# Nanobody design against a Nitrososphaerota DUF59 domain-containing protein

Target sequence: MDKEKVLDQIWENLSYVIDPEVGVSILDLNLVQKLELSDDGTVNIEVRMTTPACPAMLAYQLANDVVEALKKVPEVKKINFKLLDHYMADQINEAIKESLEEKPA

Starting nanobody, numbered sequentially along the chain: QVQLAETGGGLVQPGGARTLSCAASESLFSMVIVGWYRQAPGKPRELVAEIFNDGATLYGDSLKGRFTISRDNAANTVNLQMNNLAPEDTALYYCNALSRRGGKYHSYWGQGTQVTVSS

Co-folded model of the target and the binder:
């Protein structure tokens, strides 16, 4: 694959993901802490929250929106997602596993 | 569509206690997160408490210790025990449930129940 072109598409899709607490793109807030694309189509991504105590409902929404944005890129075959900087990060990361295994709608 | 109904609101004297209950038309056990929120007039809605289907809880920063969220699977309710109530706790209290269905997440809100702490 052309990794640079695929990474550009990934970043473009992520630019539309909105932090539901702040109301602006997660890219404008620098919330993506790690983004790596492997030749086999595996994406490793880590996203932080702006505050550790924000409602877990909103953190789950954000995590799910990131995963769905990545799924829209055909070259992305597997997603390893990790939410950082939230009191309930372990629970949210566990809950998002089902979304990581589902096909795009 | 999931229907949520809050009960248990009303007038309470300062220092009093009250239990709010959120009932649902579908199993609350199947929800990813169920929570209680509140909104006082002229203020933004704020988190009071959340409970995950595994029983883990998160409380709003200023509310921990006085309020307890719990699940009653037999009654299919999520309850909020409020102790040592003060006038600043006066608000419309809402139940929220977050489900995952058909590859998407859905958020459901009740109509709210008013808690008024009189001086």
């Amino acid at each position: 694959m052309d990794k640079e072109k695929v990474l550009d598409q990934i970043w473009e899709n992520l630019s539309y993901v909105i932090d539901p607490e702040v109301g602006v793109s997660i890219l404008d807030l620098n919330l993506v802490q790690k983004l790596e694309l492997s030749d086999d189509g595996t994406v490793n991504i880590e996203v932080r929250m702006t505050t550790p105590a924000c409602p877990a409902m909103l953190a789950y929404q954000l995590a799910n929106d990131v995963v769905e944005a990545l799924k829209k890129v055909p070259e992305v075959k597997k997603i390893n997602f990790k939410l950082l900087d939230h009191y309930m990060a372990d629970q949210i990361n566990e809950a998002i596993k089902e979304s990581l295994e589902e096909k795009p709608a | 569509q999931v229907q949520l109904a809050e009960t248990g609101g009303g007038l309470v004297q300062p220092g009093g206690a009250r239990t709010l209950s959120c009932a649902a038309s579908e199993s609350l056990f199947s929800m990813v997160i169920v929570g209680w929120y509140r909104q006082a007039p002229g203020k933004p809605r704020e988190l009071v408490a959340e409970i995950f289907n595994d029983g883990a809880t998160l409380y709003g920063d200023s509310l921990k210790g006085r309020f307890t969220i719990s699940r009653d699977n037999a009654a299919n309710t999520v309850n909020l025990q409020m102790n040592n109530l003060a006038p600043e706790d006066t608000a419309l209290y809402y139940c929220n449930a977050l489900s995952r269905r058909g590859g998407k997440y859905h958020s459901y809100w009740g109509q709210g129940t008013q808690v008024t702490v009189s001086s």

All structures and binding effects described here are predictions, not measurements.

## CDR2 and the rim of the interface

The first design adds Asp54→Gly, Thr57→Asn and Leu58→Tyr to the starting nanobody, our initial working design. Asp54 grazes target Gln91, Thr57 grazes target Met88, and Leu58 rests on target Tyr87 and Met88. These mutations seem to hurt predicted binding and are dropped. Tyr58 keeps only Met88, and binder Glu50 loses its hydrogen bond to the target Met57 backbone, so the ring may seat CDR2 less well.

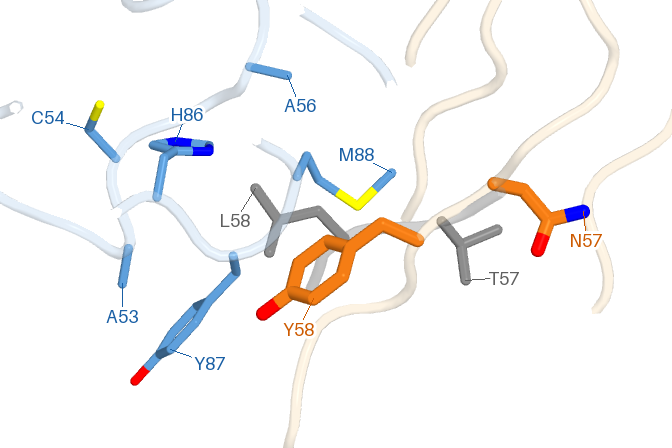
Leu58→Tyr and Thr57→Asn near target Tyr87 and Met88, with old side chains gray, new ones orange and target residues blue. The close-ups each come from a single predicted structure, whose polar contacts are dashed; the description keeps to bonds found in a majority of the models.

Next come Phe52→Tyr and Thr57→Lys. Phe52 sits against target Ala56, Met88, Gln91 and Ile92, while Thr57 only brushes Met88. Under this pair, predicted binding is far worse, and no reliable pose emerges. A hydroxyl may suit that largely nonpolar pocket poorly, though the lysine could also be responsible.

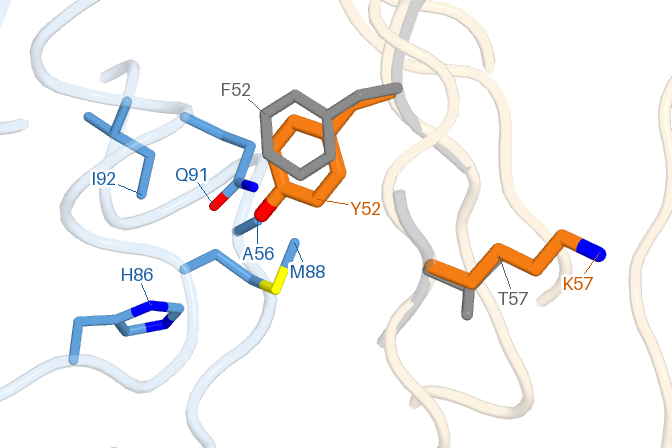
Phe52→Tyr and Thr57→Lys overlaid on the earlier pose, near target Ala56, Met88, Gln91 and Ile92.

Asp54→Thr and Ser107→Val alter residues with faint contacts, Asp54 to target Gln91 and Ser107 to target Met57 and Gln61. The model expects binding to rise, and both enter the working design. Thr54 hydrogen-bonds to Gln91. Val107, Ile33 and Asn96 now pack against target Met57 as binder Trp109 lets go. Either the new bond or better burial of the methionine could explain the gain.

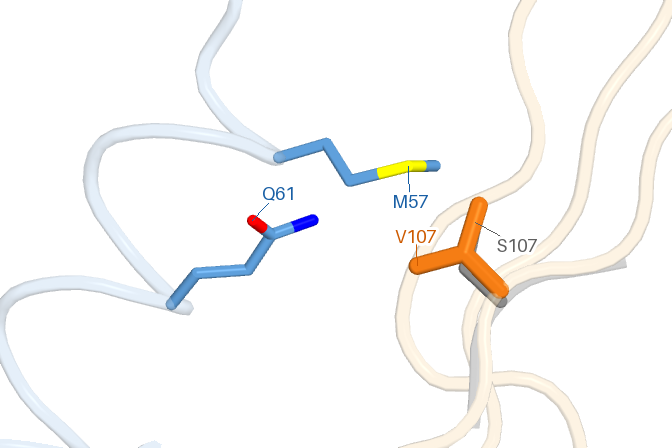
Ser107→Val beside target Met57 and Gln61.

The next design combines Val32→Ile, Leu58→Met and Arg100→Gln. Val32 leans on target Tyr60, and Leu58 on target Tyr87 and Met88. Arg100 hydrogen-bonds to target Asn64 and Ser99 and forms salt bridges with Glu68 and Glu102, but lies near the like-charged Lys71. Binding is expected to increase, so all three are kept. Ile32 stays on Tyr60, and Gln100 gives up the salt bridges but hydrogen-bonds to Tyr60 and Asn64. Met58 reaches target Ala53, His86 and Met88, perhaps because its flexible chain fits between these loops.

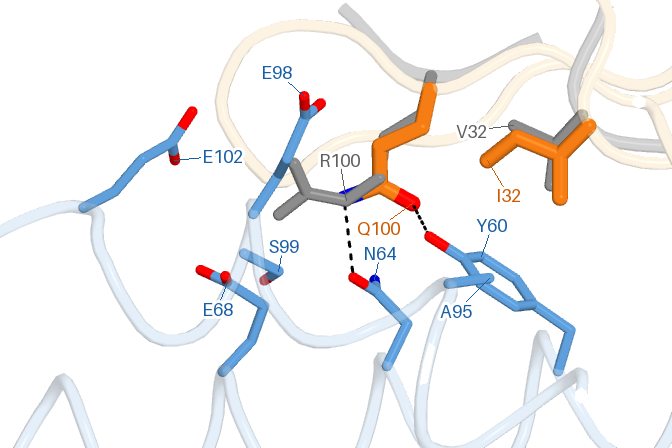
Arg100→Gln and Val32→Ile near target Tyr60, Asn64, Glu68 and Glu102.

## CDR3 and the target's Met57–Glu68 helix

Phe52→Leu, Ala97→Leu and Gly103→Leu affect the pocket phenylalanine, an alanine grazing target Met57, and a glycine whose backbone hydrogen-bonds to target Asn64. The set appears to hurt predicted binding badly, leaving no dependable pose. Leucine may underfill the pocket or crowd CDR3, but these effects cannot be separated.

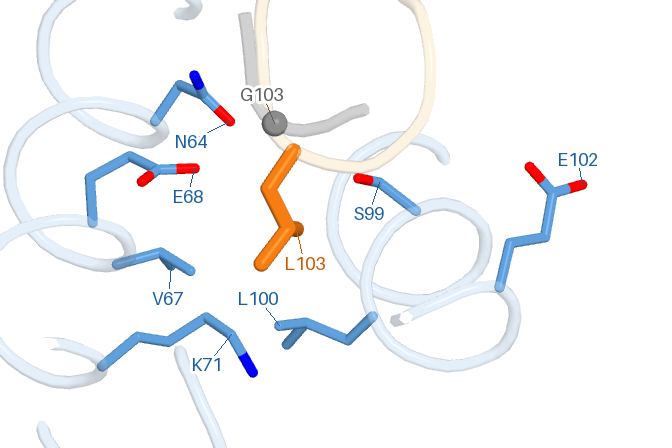
Gly103→Leu near target Asn64, Glu68 and Lys71.

Ile32→Pro, Leu98→Asn and Val107→Ile change the cover over target Tyr60 and Met57: Ile32 touches the first, Val107 the second and Leu98 both. With these mutations, modelled binding is worse. Pro32 and Asn98 still meet Tyr60, but Asn98 leaves Met57 and Ile107 shifts to target Gln61. Uncovering the methionine is a plausible cost.

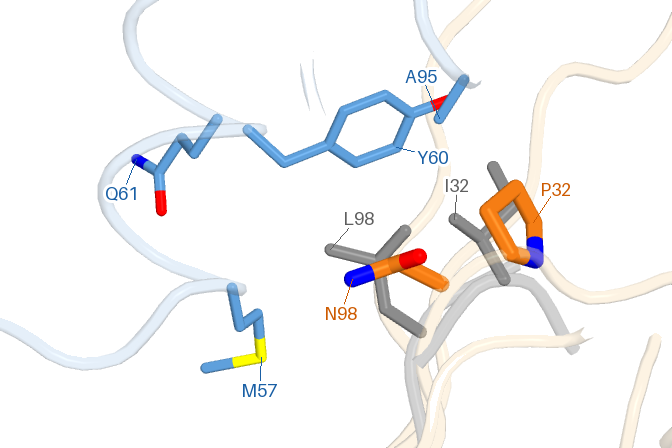
Leu98→Asn and Ile32→Pro near target Met57 and Tyr60.

Leu98→Phe comes with Gly102→Lys and Tyr105→Ser. Besides Leu98's contacts, Gly102 skims target Glu102 and Tyr105 lies along target Gln61 and Asn64. The model expects binding to fall. Phe98 extends to Gln61, but binder Asn96 loses target Met57, Lys102 finds no stable partner, and Ser105 hardly reaches the helix. Serine may be too small to cover that surface.

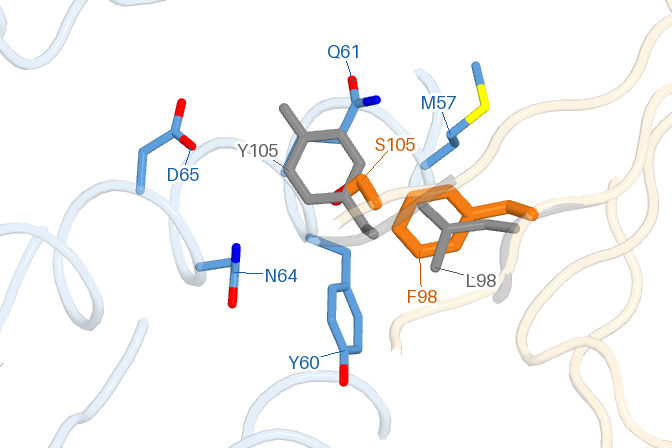
Leu98→Phe and Tyr105→Ser along target Met57, Tyr60, Gln61 and Asn64.

Leu28→Ile and Asn53→Arg, at positions without lasting target contacts, accompany Gln100→Arg, where the glutamine bonds to target Tyr60 and Asn64. Binding is expected to increase relative to the working design, and all three carry forward. Arg100 keeps those bonds, adds one to target Ser99, packs against Glu98 and Ser99, and regains the Glu68 and Glu102 salt bridges. Binder Tyr105 also gains Tyr60. Ile28 and Arg53 make no lasting contact, so Arg100 is the likeliest contributor, which suggests that the earlier gain came despite its removal.

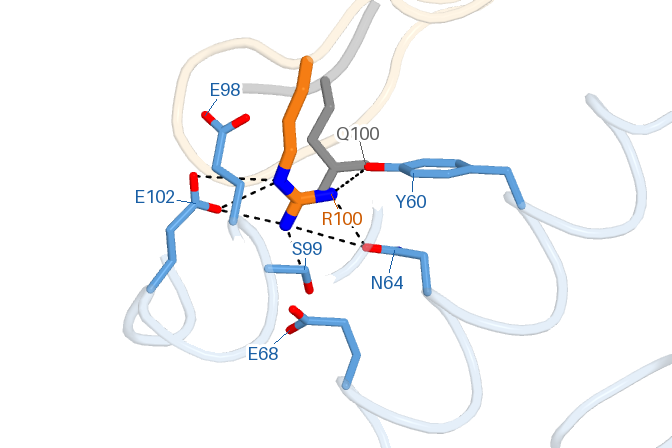
Gln100→Arg among target Tyr60, Asn64, Glu68, Ser99 and Glu102.

## The central patch and the Met88 pocket

The following design carries Glu50→Ser, Leu98→Ile and Gly103→Phe. Glu50 lies against target Pro55 and Ala56 and hydrogen-bonds to the backbone of Ala56 and Met57. Leu98 covers target Met57 and Tyr60, and Gly103 grazes target Glu68 and Glu102. Predicted binding seems to suffer greatly. Ile98 keeps its partners and Phe103 finds new ones around target Lys71, but Ser50 disengages and Arg100 loses its Glu102 salt bridge. Added packing at the edge apparently cannot replace these polar anchors.

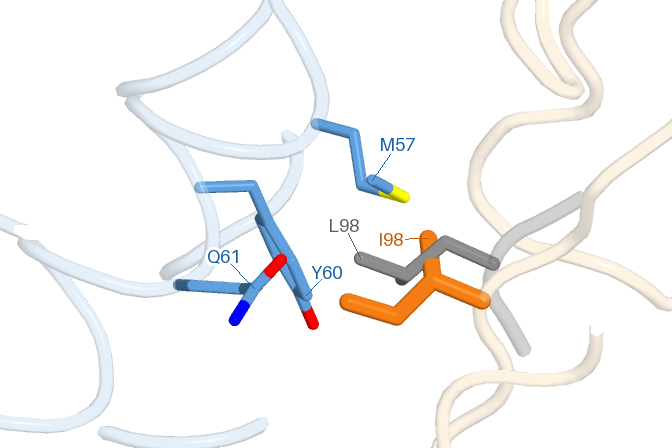
Leu98→Ile beside target Met57, Tyr60 and Gln61.

Phe52→Leu is now combined with Thr54→Ser and Tyr105→Leu. Phe52 fills its pocket, Thr54 bonds to target Gln91, and Tyr105 spans target Tyr60, Gln61 and Asn64. Under these mutations, computed binding is worse. Leu105 retains its partners, but Leu52 loses target Ala56 and Ile92 and Ser54 loses the hydrogen bond, which points toward CDR2 as the cause.

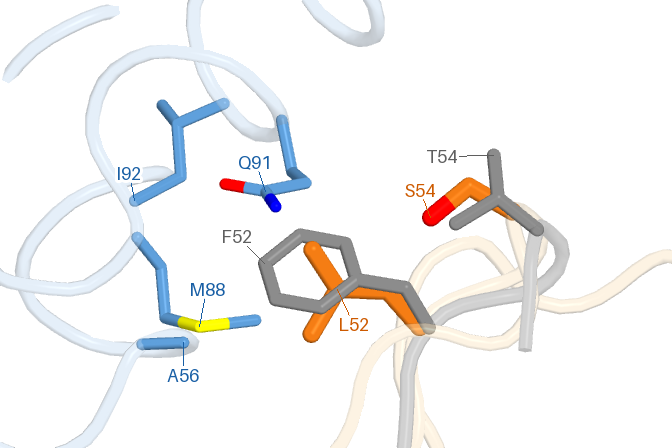
Phe52→Leu and Thr54→Ser near target Ala56, Met88, Gln91 and Ile92.

Phe52→Ser, Asn96→Ile and Arg100→Ile replace the pocket ring, a contact with target Met57, and the partner of target Glu68 and Glu102. The model expects binding to fall steeply and cannot place the nanobody with confidence. Serine probably leaves the pocket empty, and isoleucine cannot form salt bridges.

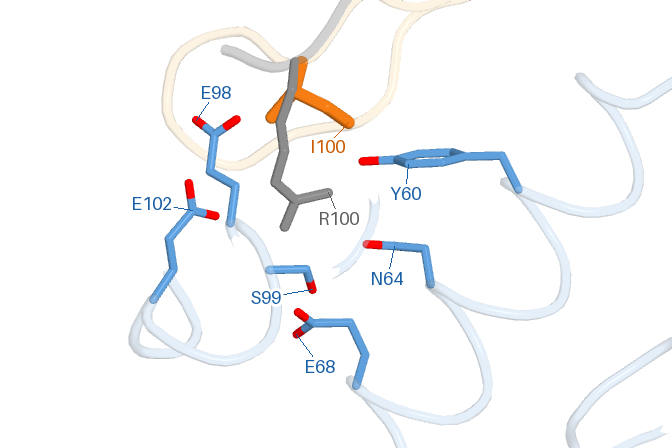
Arg100→Ile overlaid on the earlier pose, near target Asn64, Glu68 and Glu102.

Ile32→Arg, Ile33→Arg and Tyr105→Phe come next. Ile32 rests on target Tyr60, Ile33 on target Ala56 and Met57, and Tyr105 along the same helix. Binding is expected to decrease sharply, and the pose is uncertain. Long, charged side chains on this nonpolar patch seem a likelier problem than the missing hydroxyl.

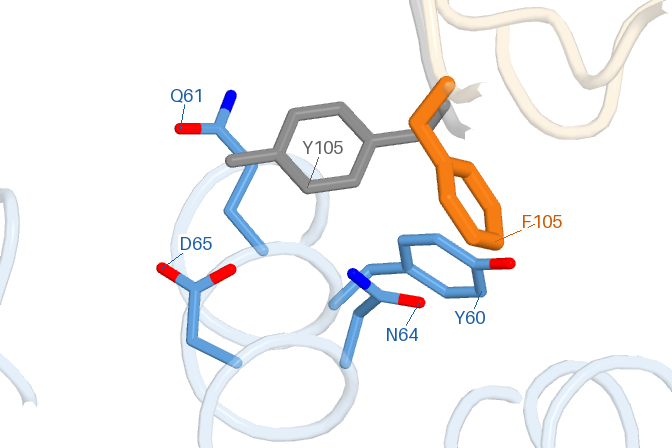
Tyr105→Phe overlaid on the earlier pose, beside target Tyr60, Gln61, Asn64 and Asp65.

Ile33→Thr and Thr57→Ser alter the contact with target Ala56 and Met57 and a glancing one with target Met88. The pair appears very harmful to predicted binding. Ser57 still brushes Met88, whereas Thr33 loses Ala56 and hardly meets Met57. The smaller, more polar side chain at 33 is therefore the main suspect.

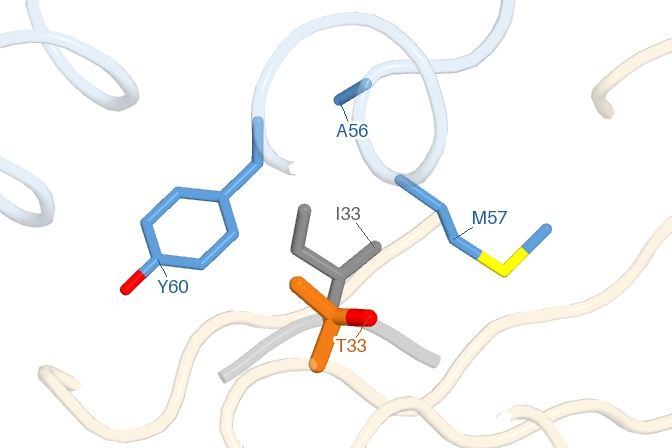
Ile33→Thr near target Ala56, Met57 and Tyr60.

Glu50→Arg, Leu98→Ile and Arg100→His change the residues holding the target's Ala56–Met57 backbone, its Met57 and Tyr60 side chains, and its glutamates. With this set, modelled binding is far worse. The nanobody adopts a different pose, with Arg50 pairing with target Asp28, Ile98 on target Trp11 and Leu27, and His100 on target Leu7, Trp11 and Leu35. Arginine cannot accept backbone hydrogen bonds as glutamate does, which may help dislodge the original pose.

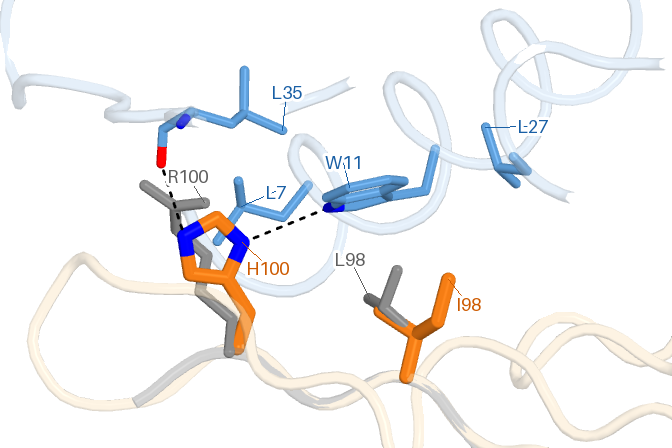
Arg100→His and Leu98→Ile near target Leu7, Trp11, Leu27 and Leu35, with the earlier binder overlaid on the variant's pose.

## Side chains on both flanks

Phe52→Leu and Val107→Phe change the residues against target Met88 and Met57, respectively. The model expects a large fall in binding and offers no trustworthy pose. Leu52 held a pose in one earlier combination, so crowding by Phe107 may compound a poorly filled pocket.

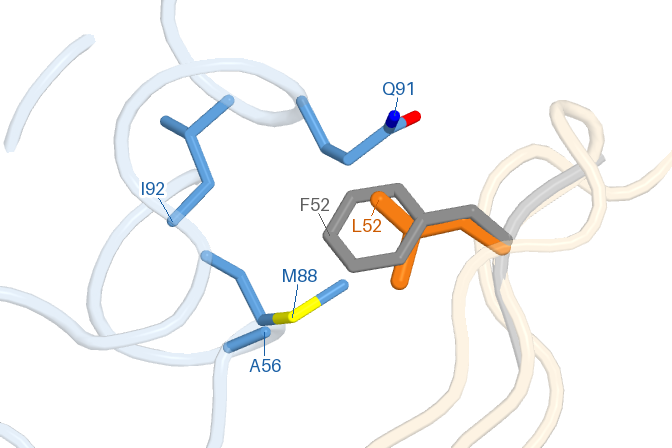
Phe52→Leu overlaid on the earlier pose, among target Ala56, Met88, Gln91 and Ile92.

Phe52→Met, Thr57→Arg and Arg100→Phe alter the pocket ring, the light touch on target Met88, and the polar network around target Glu68. Binding is expected to drop far below the working design's. Met52 loses target Ala56 and Ile92, Arg57 finds no partner, and Phe100 only skims target Ser99 and Glu102. Thr54 also loses its hydrogen bond, so both flanks probably loosen.

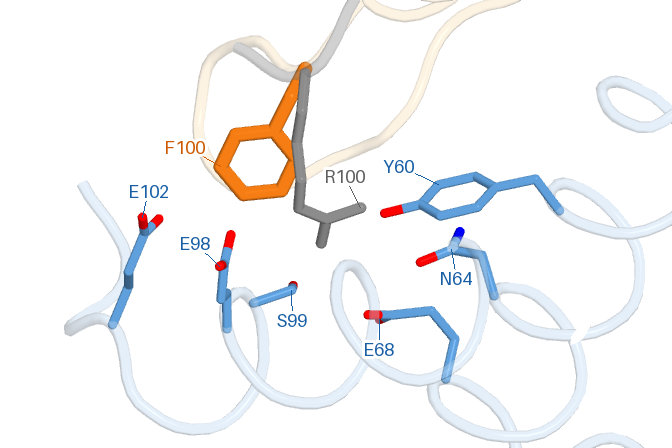
Arg100→Phe near target Asn64, Glu68, Ser99 and Glu102.

Thr54→Ile and Tyr105→Val replace the hydrogen-bond partner of target Gln91 and the ring along target Tyr60, Gln61 and Asn64. The pair seems to matter little for predicted binding, and the working design stays unchanged. Ile54 packs against Gln91, and Val105 keeps the tyrosine's partners. Binder Arg53 gains a salt bridge to target Glu98, and the Gly103 backbone bonds to Asn64. These gains may offset the losses, but neither hydroxyl looks essential.

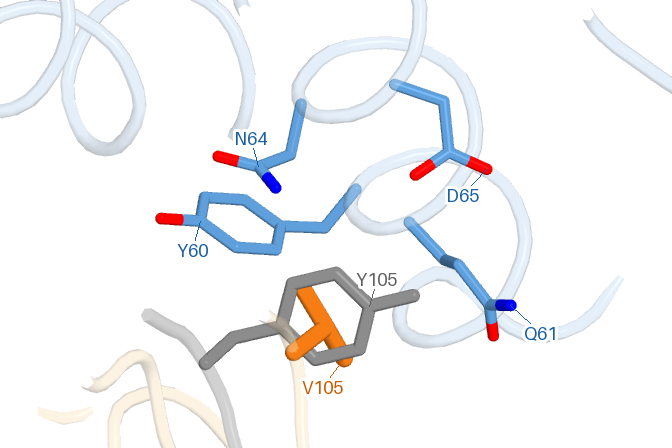
Tyr105→Val beside target Tyr60, Gln61 and Asn64.

Ile33→Val and Leu98→Ala shorten side chains that both touch target Met57, with Ile33 also on Ala56 and Leu98 on Tyr60. Under this pair, predicted binding is much worse, although Arg53 gains a salt bridge to target Glu98. Val33 loses Ala56, while Ala98 keeps its partners with less bulk. The central patch likely needs the larger side chains to pack tightly.

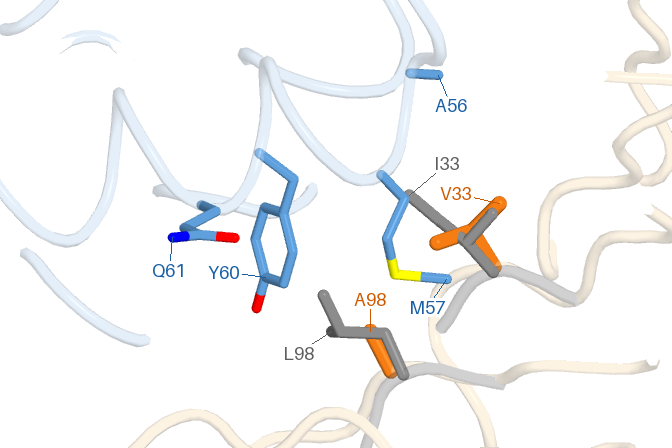
Leu98→Ala and Ile33→Val near target Ala56, Met57 and Tyr60.

Phe52→Met, Thr54→Val and Gly103→Ala change the pocket ring, the bond to target Gln91, and the glycine skimming target Glu68 and Glu102. The model expects binding to fall sharply, with no credible pose. Methionine may again fill the pocket poorly, and alanine could strain CDR3, but no contacts are available to decide.

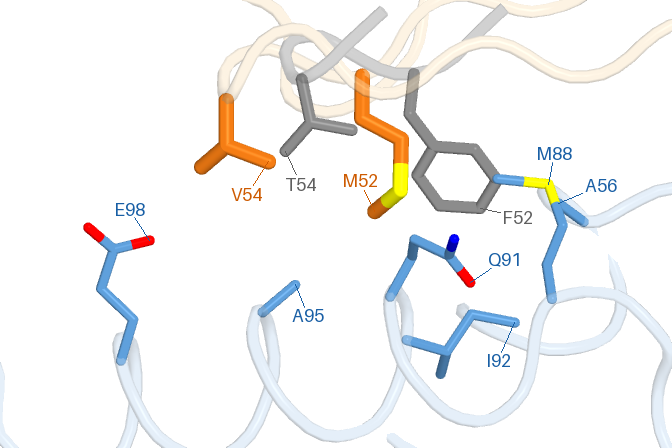
Phe52→Met and Thr54→Val near target Ala56, Met88, Gln91 and Ile92.

## What this target wants from a binder

The best design carries Leu28→Ile, Val32→Ile, Asn53→Arg, Asp54→Thr, Leu58→Met and Ser107→Val, with the original Arg100 restored. Its modelled interface is confident, and it is predicted to bind far better than the starting nanobody.

Final sequence: QVQLAETGGGLVQPGGARTLSCAASESIFSMIIVGWYRQAPGKPRELVAEIFRTGATMYGDSLKGRFTISRDNAANTVNLQMNNLAPEDTALYYCNALSRRGGKYHVYWGQGTQVTVSS

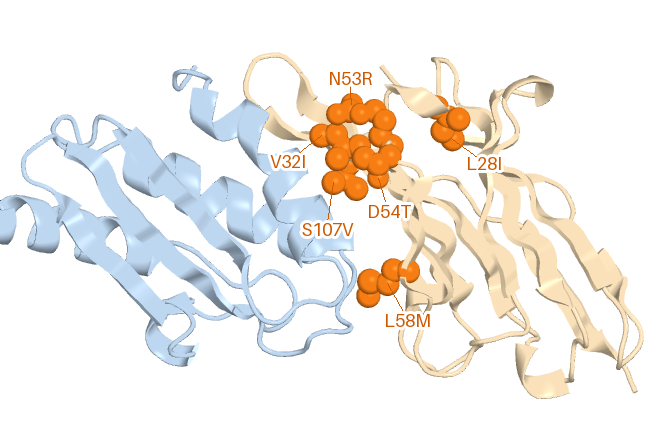
The final complex, with the target pale blue, the binder pale orange and side chains that differ from the start as orange spheres.

Because mutations came in groups, individual preferences are inferences. The predictions favor medium-sized nonpolar side chains over target Ala56, Met57 and Tyr60, supplied by binder Ile32, Ile33, Leu98 and Val107. Beside them, binder Glu50 accepts hydrogen bonds from the target backbone, and framework Tyr37 and Leu47 cover target Pro55.

On one flank, the predictions favor Phe52 in the pocket of target Ala56, Met88, Gln91 and Ile92, with flexible Met58 nearby. Every design replacing Phe52 fares worse. On the other flank, they favor Arg100 reaching target Glu68 and Glu102. Binder positions 54 and 105 look more tolerant, accepting threonine and tyrosine or isoleucine and valine.

The predictions argue against shrinking binder positions 33 or 98, putting polar or charged groups on the central nonpolar patch, replacing Glu50 or Gly103, and exchanging Arg100 for a nonpolar residue.